Target, a polyketide cyclase from Cyanophyceae (possibly one domain of it): MTKYNFITTWIIEAPREKVWSAIINYPTWPSWWKYVKSVIPVQESHRFTWTTPLLYQLAFDSQITRIEPPKLMELVAKGDVDGIGLWELESVETGTLVRYTWTVETTKLWMNILALLIRPLMEWNHNVIMQEGGEALARLLDAKLISAQAGNKF

Starting design, a minibinder of 86 residues: DDIEELLEKLDIDDLKAMARFAKLLAKMSKDAFKEFKKILKKMSFKDDDKAYEYGMALQFKYIYEVLKKLLKFIEKLIKKKEKKEQ

The site was largely hydrophobic. It comprised a helical stretch of the target from Leu109 to Trp124, the adjoining Lys108, and a loop-and-strand patch of Leu54, Leu55 and Tyr56. The binder faced it with three helices and a loop. All structures, and all verdicts on binding, came from calculation rather than experiment.

Each trial altered the baseline, the best design up to that point. Substituted residues always belong to the binder, and the residues they touched belong to the target.

## Trial 1

Lys38Asp + Gln59Phe changed a helix 2 residue without lasting target contact and a helix 3 glutamine resting on target Pro120. Predicted binding improved, and the pair entered the baseline. Phe59 reached Pro120, Leu121, Trp124 and Phe154, while Asp38 stayed uninvolved. The ring plausibly suited this nonpolar surface, though its effect was not isolated.

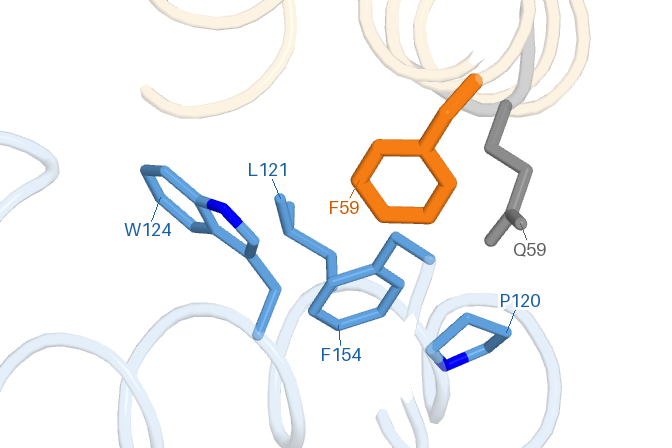
Gln59Phe beside target Pro120, Leu121, Trp124 and Phe154, with the old side chain gray, the new one orange and target residues blue. Dashes in these pictures mark polar contacts in a single prediction; the discussion ignores those that don't recur across predictions.

## Trial 2

Asp14Glu + Phe60Ala + Leu67Ala replaced residues lying against target Trp110, Leu121 and Trp124, and Ile118, respectively. The predicted loss was large. No reliable binding arrangement emerged, perhaps because two alanines stripped helix 3 of hydrophobic bulk.

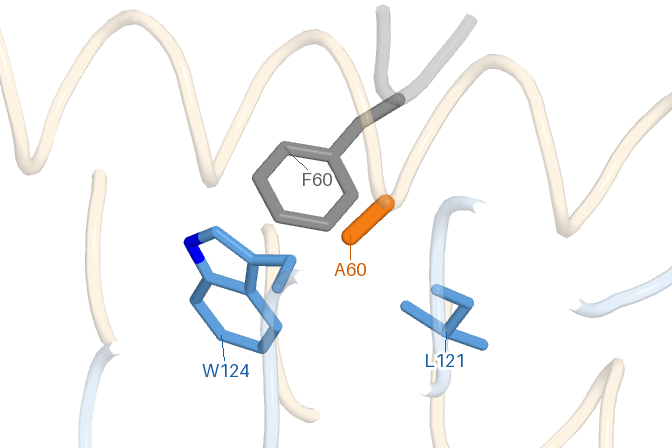
Phe60Ala with target Leu121 and Trp124.

## Trial 3

Ile3Val + Ala17Gln altered a helix 1 contact with target Leu117 and a helix 2 contact with Trp110. The calculation strongly disfavored the pair. The binder could not be placed with confidence, leaving no contacts to explain why.

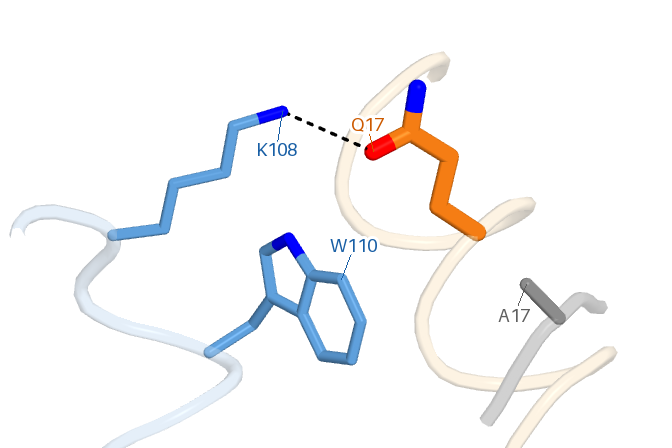
Ala17Gln with target Lys108 and Trp110.

## Trial 4

In Leu24Thr + Ile63Tyr, the outgoing leucine had touched target Tyr56 and the isoleucine Leu121. A predicted gain made this the baseline. Thr24 had no steady partner, but Tyr63 spread across Ile118, Pro120 and Leu121, so broader aromatic coverage may have outweighed the lost contact.

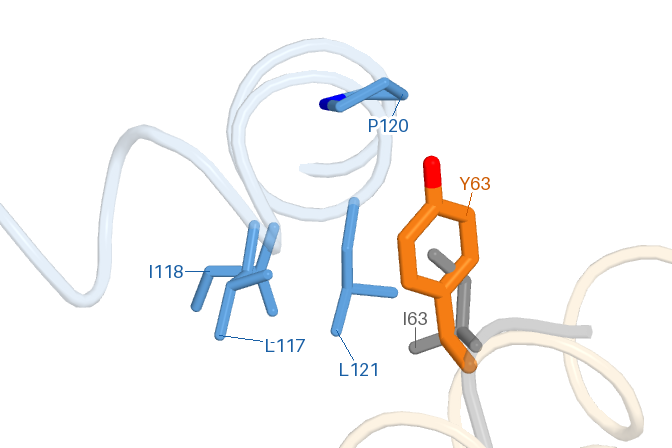
Ile63Tyr with target Leu117, Ile118, Pro120 and Leu121.

## Trial 5

Asp2Ile + Met28Gly replaced an aspartate outside the interface and a methionine covering target Leu54, Leu55 and Tyr56. The pair was predicted to boost binding and was kept. Ile2 made no stable contact and Gly28 only grazed Leu54, while binder Leu25 gained Tyr56. Removing bulk may have let helix 2 settle differently.

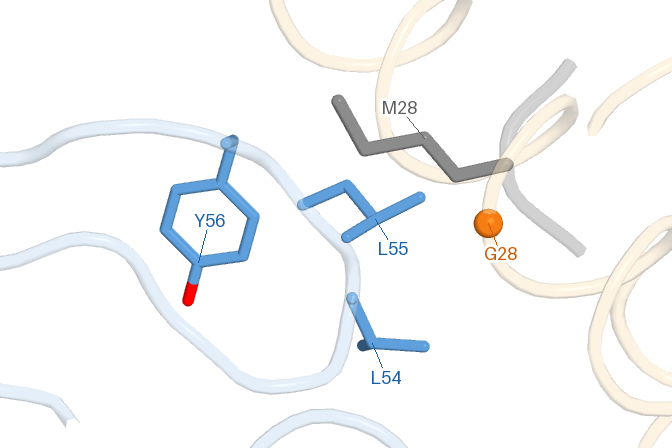
Met28Gly with target Leu54, Leu55 and Tyr56.

## Trial 6

Asp14Leu + Thr24Ile + Tyr63His changed residues touching target Trp110, Tyr56 (now within Thr24's reach) and the Ile118, Pro120 and Leu121 cluster, respectively. Predicted binding fell sharply. Ile24 retained Tyr56, but His63 lost Pro120, and both Leu14 and binder Ala17 loosened from Trp110. Thinner packing in two regions was a possible cause.

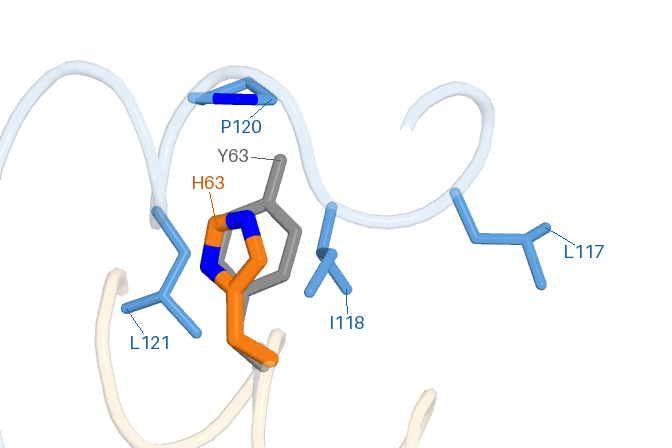
Tyr63His with target Leu117, Ile118, Pro120 and Leu121.

## Trial 7

Phe60Tyr + Tyr63Lys altered two helix 3 rings, one against target Leu121 and Trp124, the other against Ile118, Pro120 and Leu121. A large predicted loss followed. The binder shifted, and neither new residue held a contact. An added hydroxyl and a charge probably suited this greasy surface poorly.

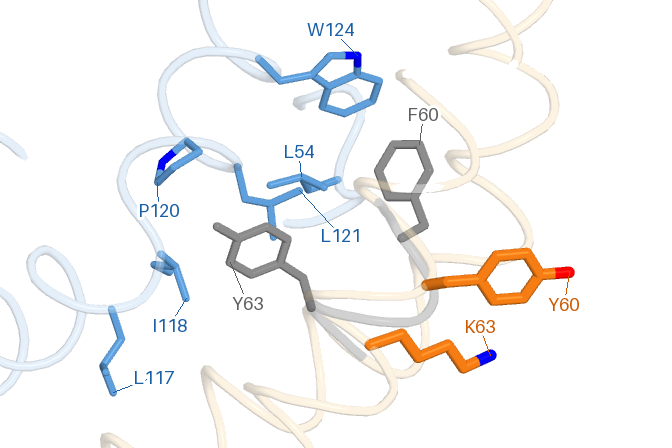
Phe60Tyr + Tyr63Lys with target Leu54, Leu117, Ile118, Pro120, Leu121 and Trp124.

## Trial 8

Before Ile3Met + Phe59Lys, the isoleucine lay on target Leu116 and Leu117, and the ring on Pro120, Leu121 and Trp124. Predicted binding was essentially unchanged, so the baseline stood. Met3 moved to Ile113 and Lys59 disengaged. New contacts, from binder Asp31 to Leu55 and binder Val66 to Leu117, may have compensated.

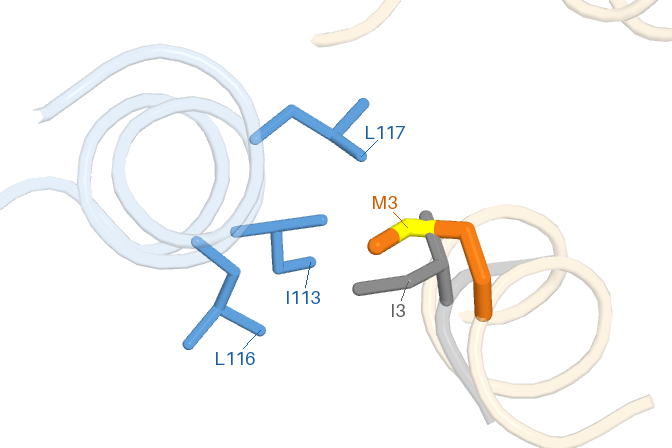
Ile3Met with target Ile113, Leu116 and Leu117.

## Trial 9

Ile3Leu + Leu10Glu changed the same isoleucine and a loop leucine nestled among target Leu109, Trp110 and Ile113. The pair was predicted to diminish binding greatly. Leu3 touched Ile113, Glu10 retained only Trp110, and neighboring packing eroded. A carboxylate was likely a poor match here, despite a salt bridge regained between binder Asp14 and target Lys108.

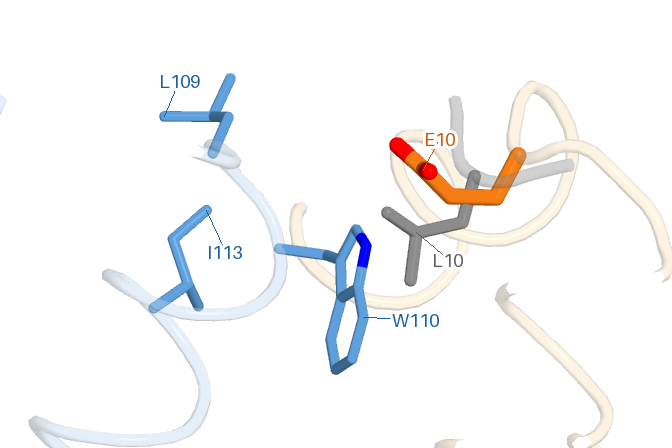
Leu10Glu with target Leu109, Trp110 and Ile113.

## Trial 10

Ala17Gly + Phe59Tyr removed a methyl group from beside target Trp110 and added a hydroxyl to the ring on Pro120, Leu121 and Trp124. The calculation heavily disfavored this. Tyr59 hydrogen-bonded to the backbone of Pro120 and Leu121 but left Trp124, and Gly17 scarcely reached Trp110. Since lysine had been tolerated at 59, the glycine, which can also loosen a helix, was the likelier cause.

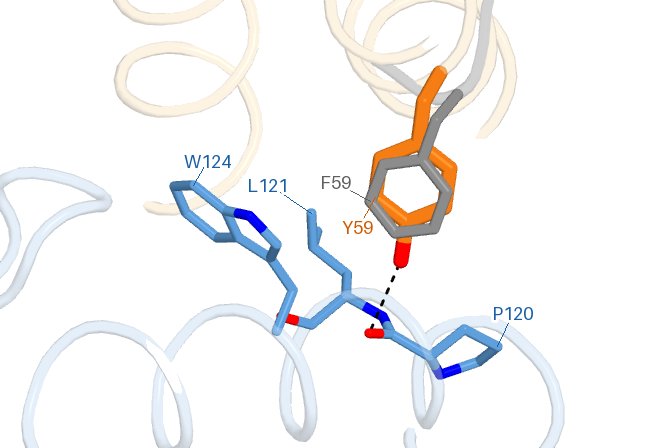
Phe59Tyr with target Pro120, Leu121 and Trp124.

## Trial 11

Phe21Thr + Val66Ile replaced a helix 2 ring touching target Tyr56, Trp110 and Leu114, and a valine brushing Ile118. Predicted binding hardly moved, and neither substitution was retained. Ile66 found no partner, while Thr21 kept Trp110 and Leu114, which perhaps sufficed.

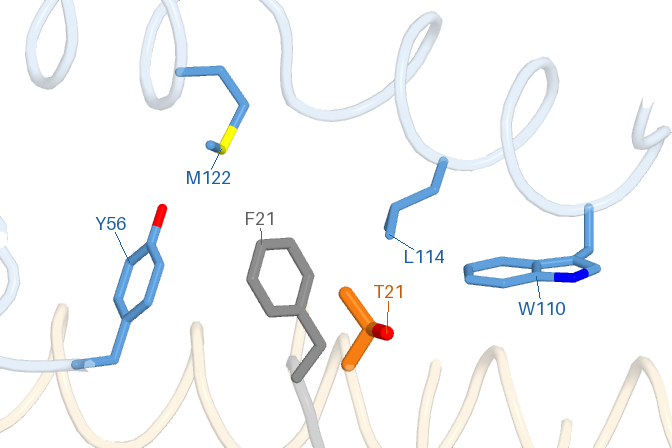
Phe21Thr with target Tyr56, Trp110, Leu114 and Met122.

## Trial 12

Tyr63Ile + Leu67Arg changed two neighbors on target Ile118, of which the tyrosine also covered Pro120 and Leu121. The result was a large predicted loss, with no dependable model of the complex. Earlier baselines had accommodated Ile63, so suspicion fell mainly on the charged arginine.

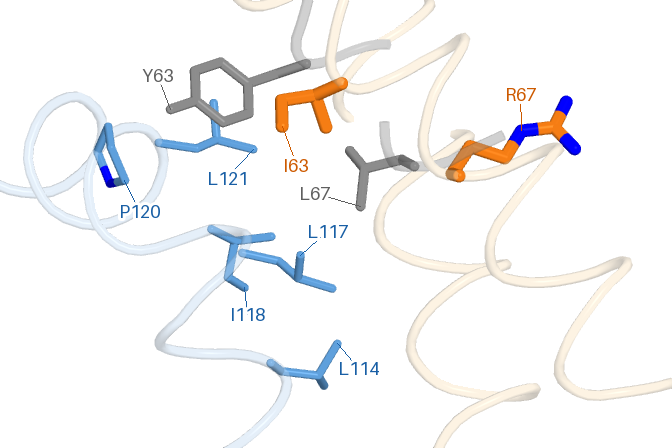
Tyr63Ile + Leu67Arg with target Leu114, Leu117, Ile118, Pro120 and Leu121.

## Trial 13

Leu6Ala + Asp31Lys shortened a helix 1 residue on target Ile113 and reversed a charge that just reached Leu55. The calculation favored the pair, which joined the baseline. Ala6 still met Ile113, and Lys31 now rested on Leu55, probably helped by its long hydrocarbon stem.

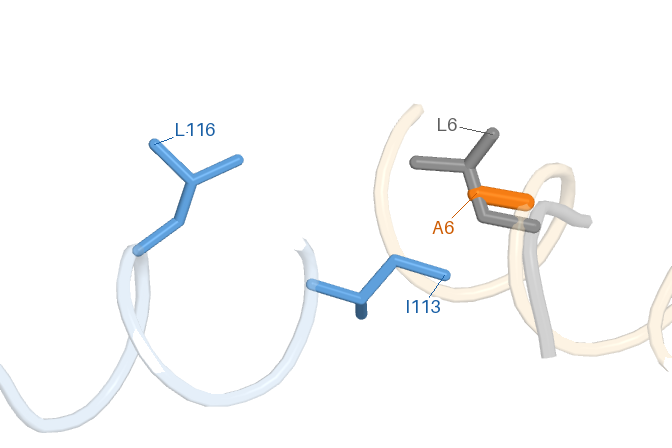
Leu6Ala with target Ile113 and Leu116.

## Trial 14

Leu7Ala + Ser29Phe trimmed another contact with target Ile113 and enlarged a serine skimming Leu54 and Leu121. Predicted binding was greatly reduced. Phe29 engaged both leucines, but Ala7 nearly lost Ile113, and binder Leu25, Phe59 and Tyr63 each gave up a partner. The new ring may have displaced its neighbors.

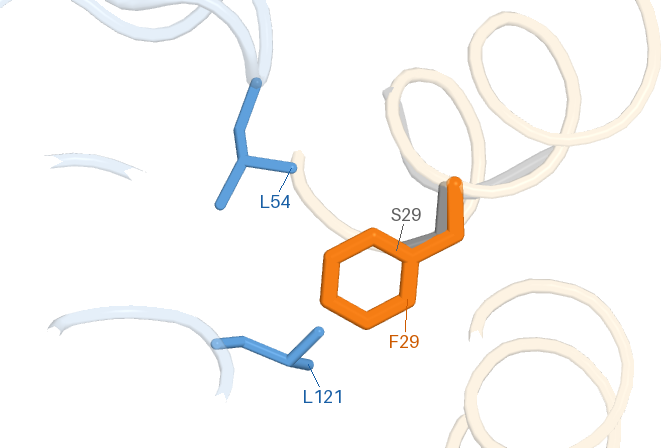
Ser29Phe with target Leu54 and Leu121.

## Trial 15

Leu10Arg + Met56Phe replaced the loop leucine on target Leu109, Trp110 and Ile113, and a helix 3 methionine on Trp124. The predicted loss was severe. Phe56 preserved its contact, whereas Arg10 lost Trp110, suggesting again that this nonpolar cluster fitted leucine better.

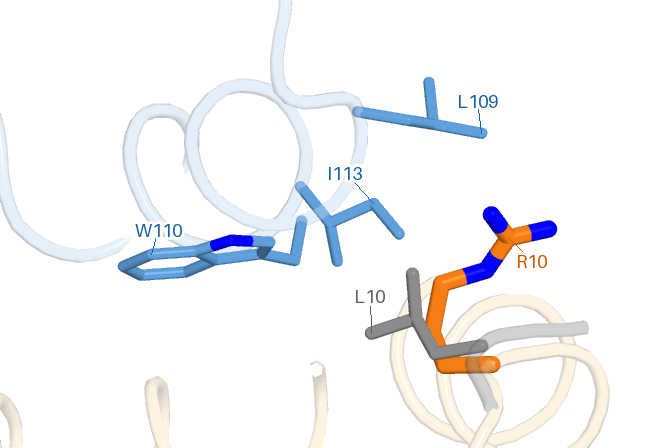
Leu10Arg with target Leu109, Trp110 and Ile113.

## Trial 16

Leu10Met + Asp14Thr + Lys31Tyr changed that leucine along with residues on target Trp110 and Leu55. Together they were predicted to diminish binding steeply. Thr14 and Tyr31 kept their partners, but Met10 held only Trp110, and helix 1 lost contacts with Ile113 and Leu117. Leucine's branched shape may have mattered as well as its hydrophobicity.

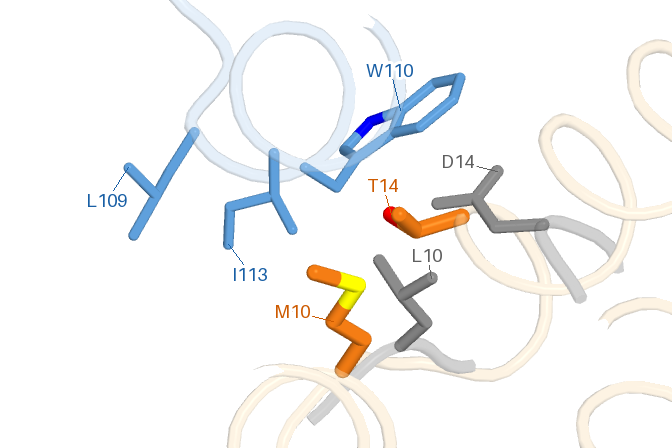
Leu10Met + Asp14Thr with target Leu109, Trp110 and Ile113.

## Trial 17

Ala17Leu + Met18Ile altered two residues on target Trp110, the methionine also spanning Ile113 and Leu114. A large predicted loss resulted. Both new residues touched only Trp110, which binder Phe21 lost. Branching close to the backbone may have crowded the tryptophan and sacrificed methionine's reach.

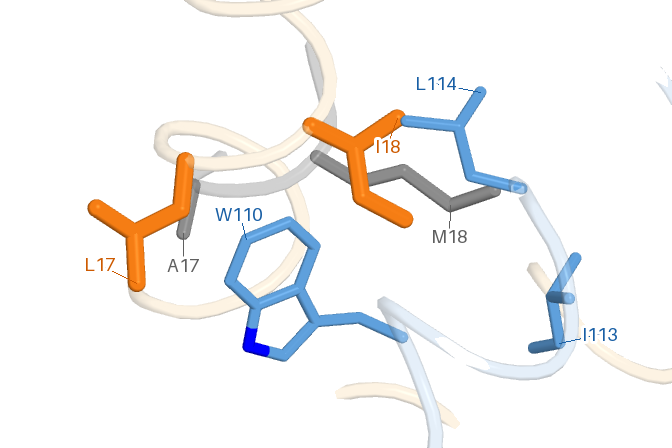
Ala17Leu + Met18Ile with target Trp110, Ile113 and Leu114.

## Trial 18

Ile3Val + Ala17Gln + Ala22Val changed residues on target Leu116 and Leu117, on Trp110, and without steady contact, respectively. Predicted binding improved, giving a new baseline. Val3 only brushed Ile113, but Gln17 hydrogen-bonded to Lys108 and Trp110, and Val22 met Leu114, plausibly securing helix 2. The first two substitutions had been strongly disfavored in trial 3; either Val22 or the intervening baseline changes could explain the reversal.

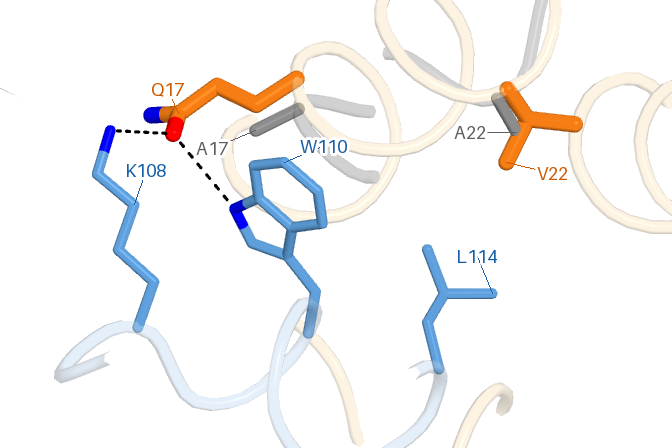
Ala17Gln + Ala22Val with target Lys108, Trp110 and Leu114.

## Trial 19

Arg20Ala + Leu58Gly shortened residues in helices 2 and 3 that lacked persistent target contacts. Predicted binding stayed about level, and the baseline remained. The replacements also stayed clear of the target, which likely explained the indifference.

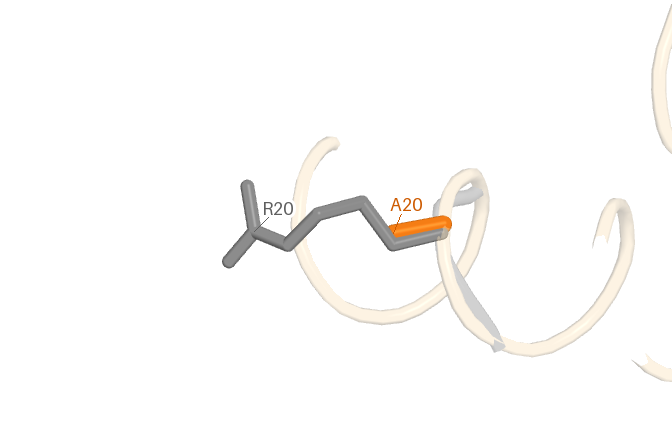
Arg20Ala, with no target residue near enough to draw.

## The final design

The best design came from trial 18 and carried the substitutions of trials 1, 4, 5, 13 and 18. Its predicted binding far exceeded that of the start, and its interface was modelled confidently.

Final sequence: DIVEEALEKLDIDDLKQMARFVKTLAKGSKKAFKEFKDILKKMSFKDDDKAYEYGMALFFKYYYEVLKKLLKFIEKLIKKKEKKEQ

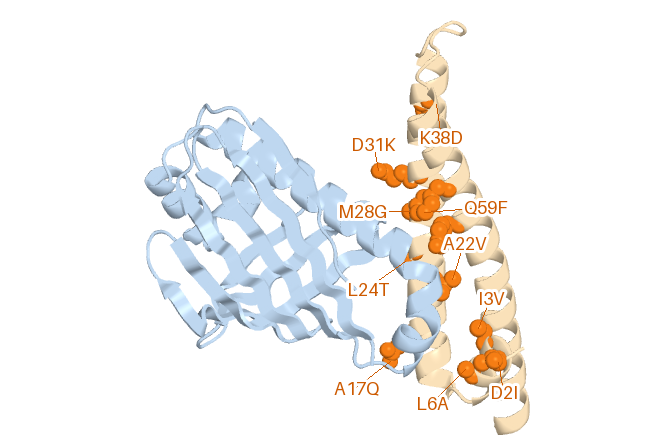
The final complex, with the target pale blue, the binder pale orange and side chains that differ from the start as orange spheres.

## What the target wants

The predictions favored broad nonpolar coverage, though every trial combined substitutions, so individual preferences remained inferences. Around target Trp110, Ile113 and Leu114, they favored branched Leu10 and flexible Met18, supported by Leu7 and Val22. Gln17 added hydrogen bonds to target Lys108 and Trp110, but was favored only in the later design.

Along target Leu117 to Trp124, the favored binder residues were aromatic Phe60 and Tyr63, with nonpolar Met56 and Leu67, although Leu67 had no steady contact in the final model. Phe21 and Phe59 added coverage but proved replaceable. At target Leu54 to Tyr56, the preferred design paired Leu25 with small residues at 24, 28 and 29 and a long lysine at 31.

The predictions argued against charges at binder positions 10, 63 and 67, replacing Phe60, glycine or leucine at 17, and bulk at 29. A new salt bridge or hydrogen bond was no guarantee of a predicted gain when nearby packing was lost.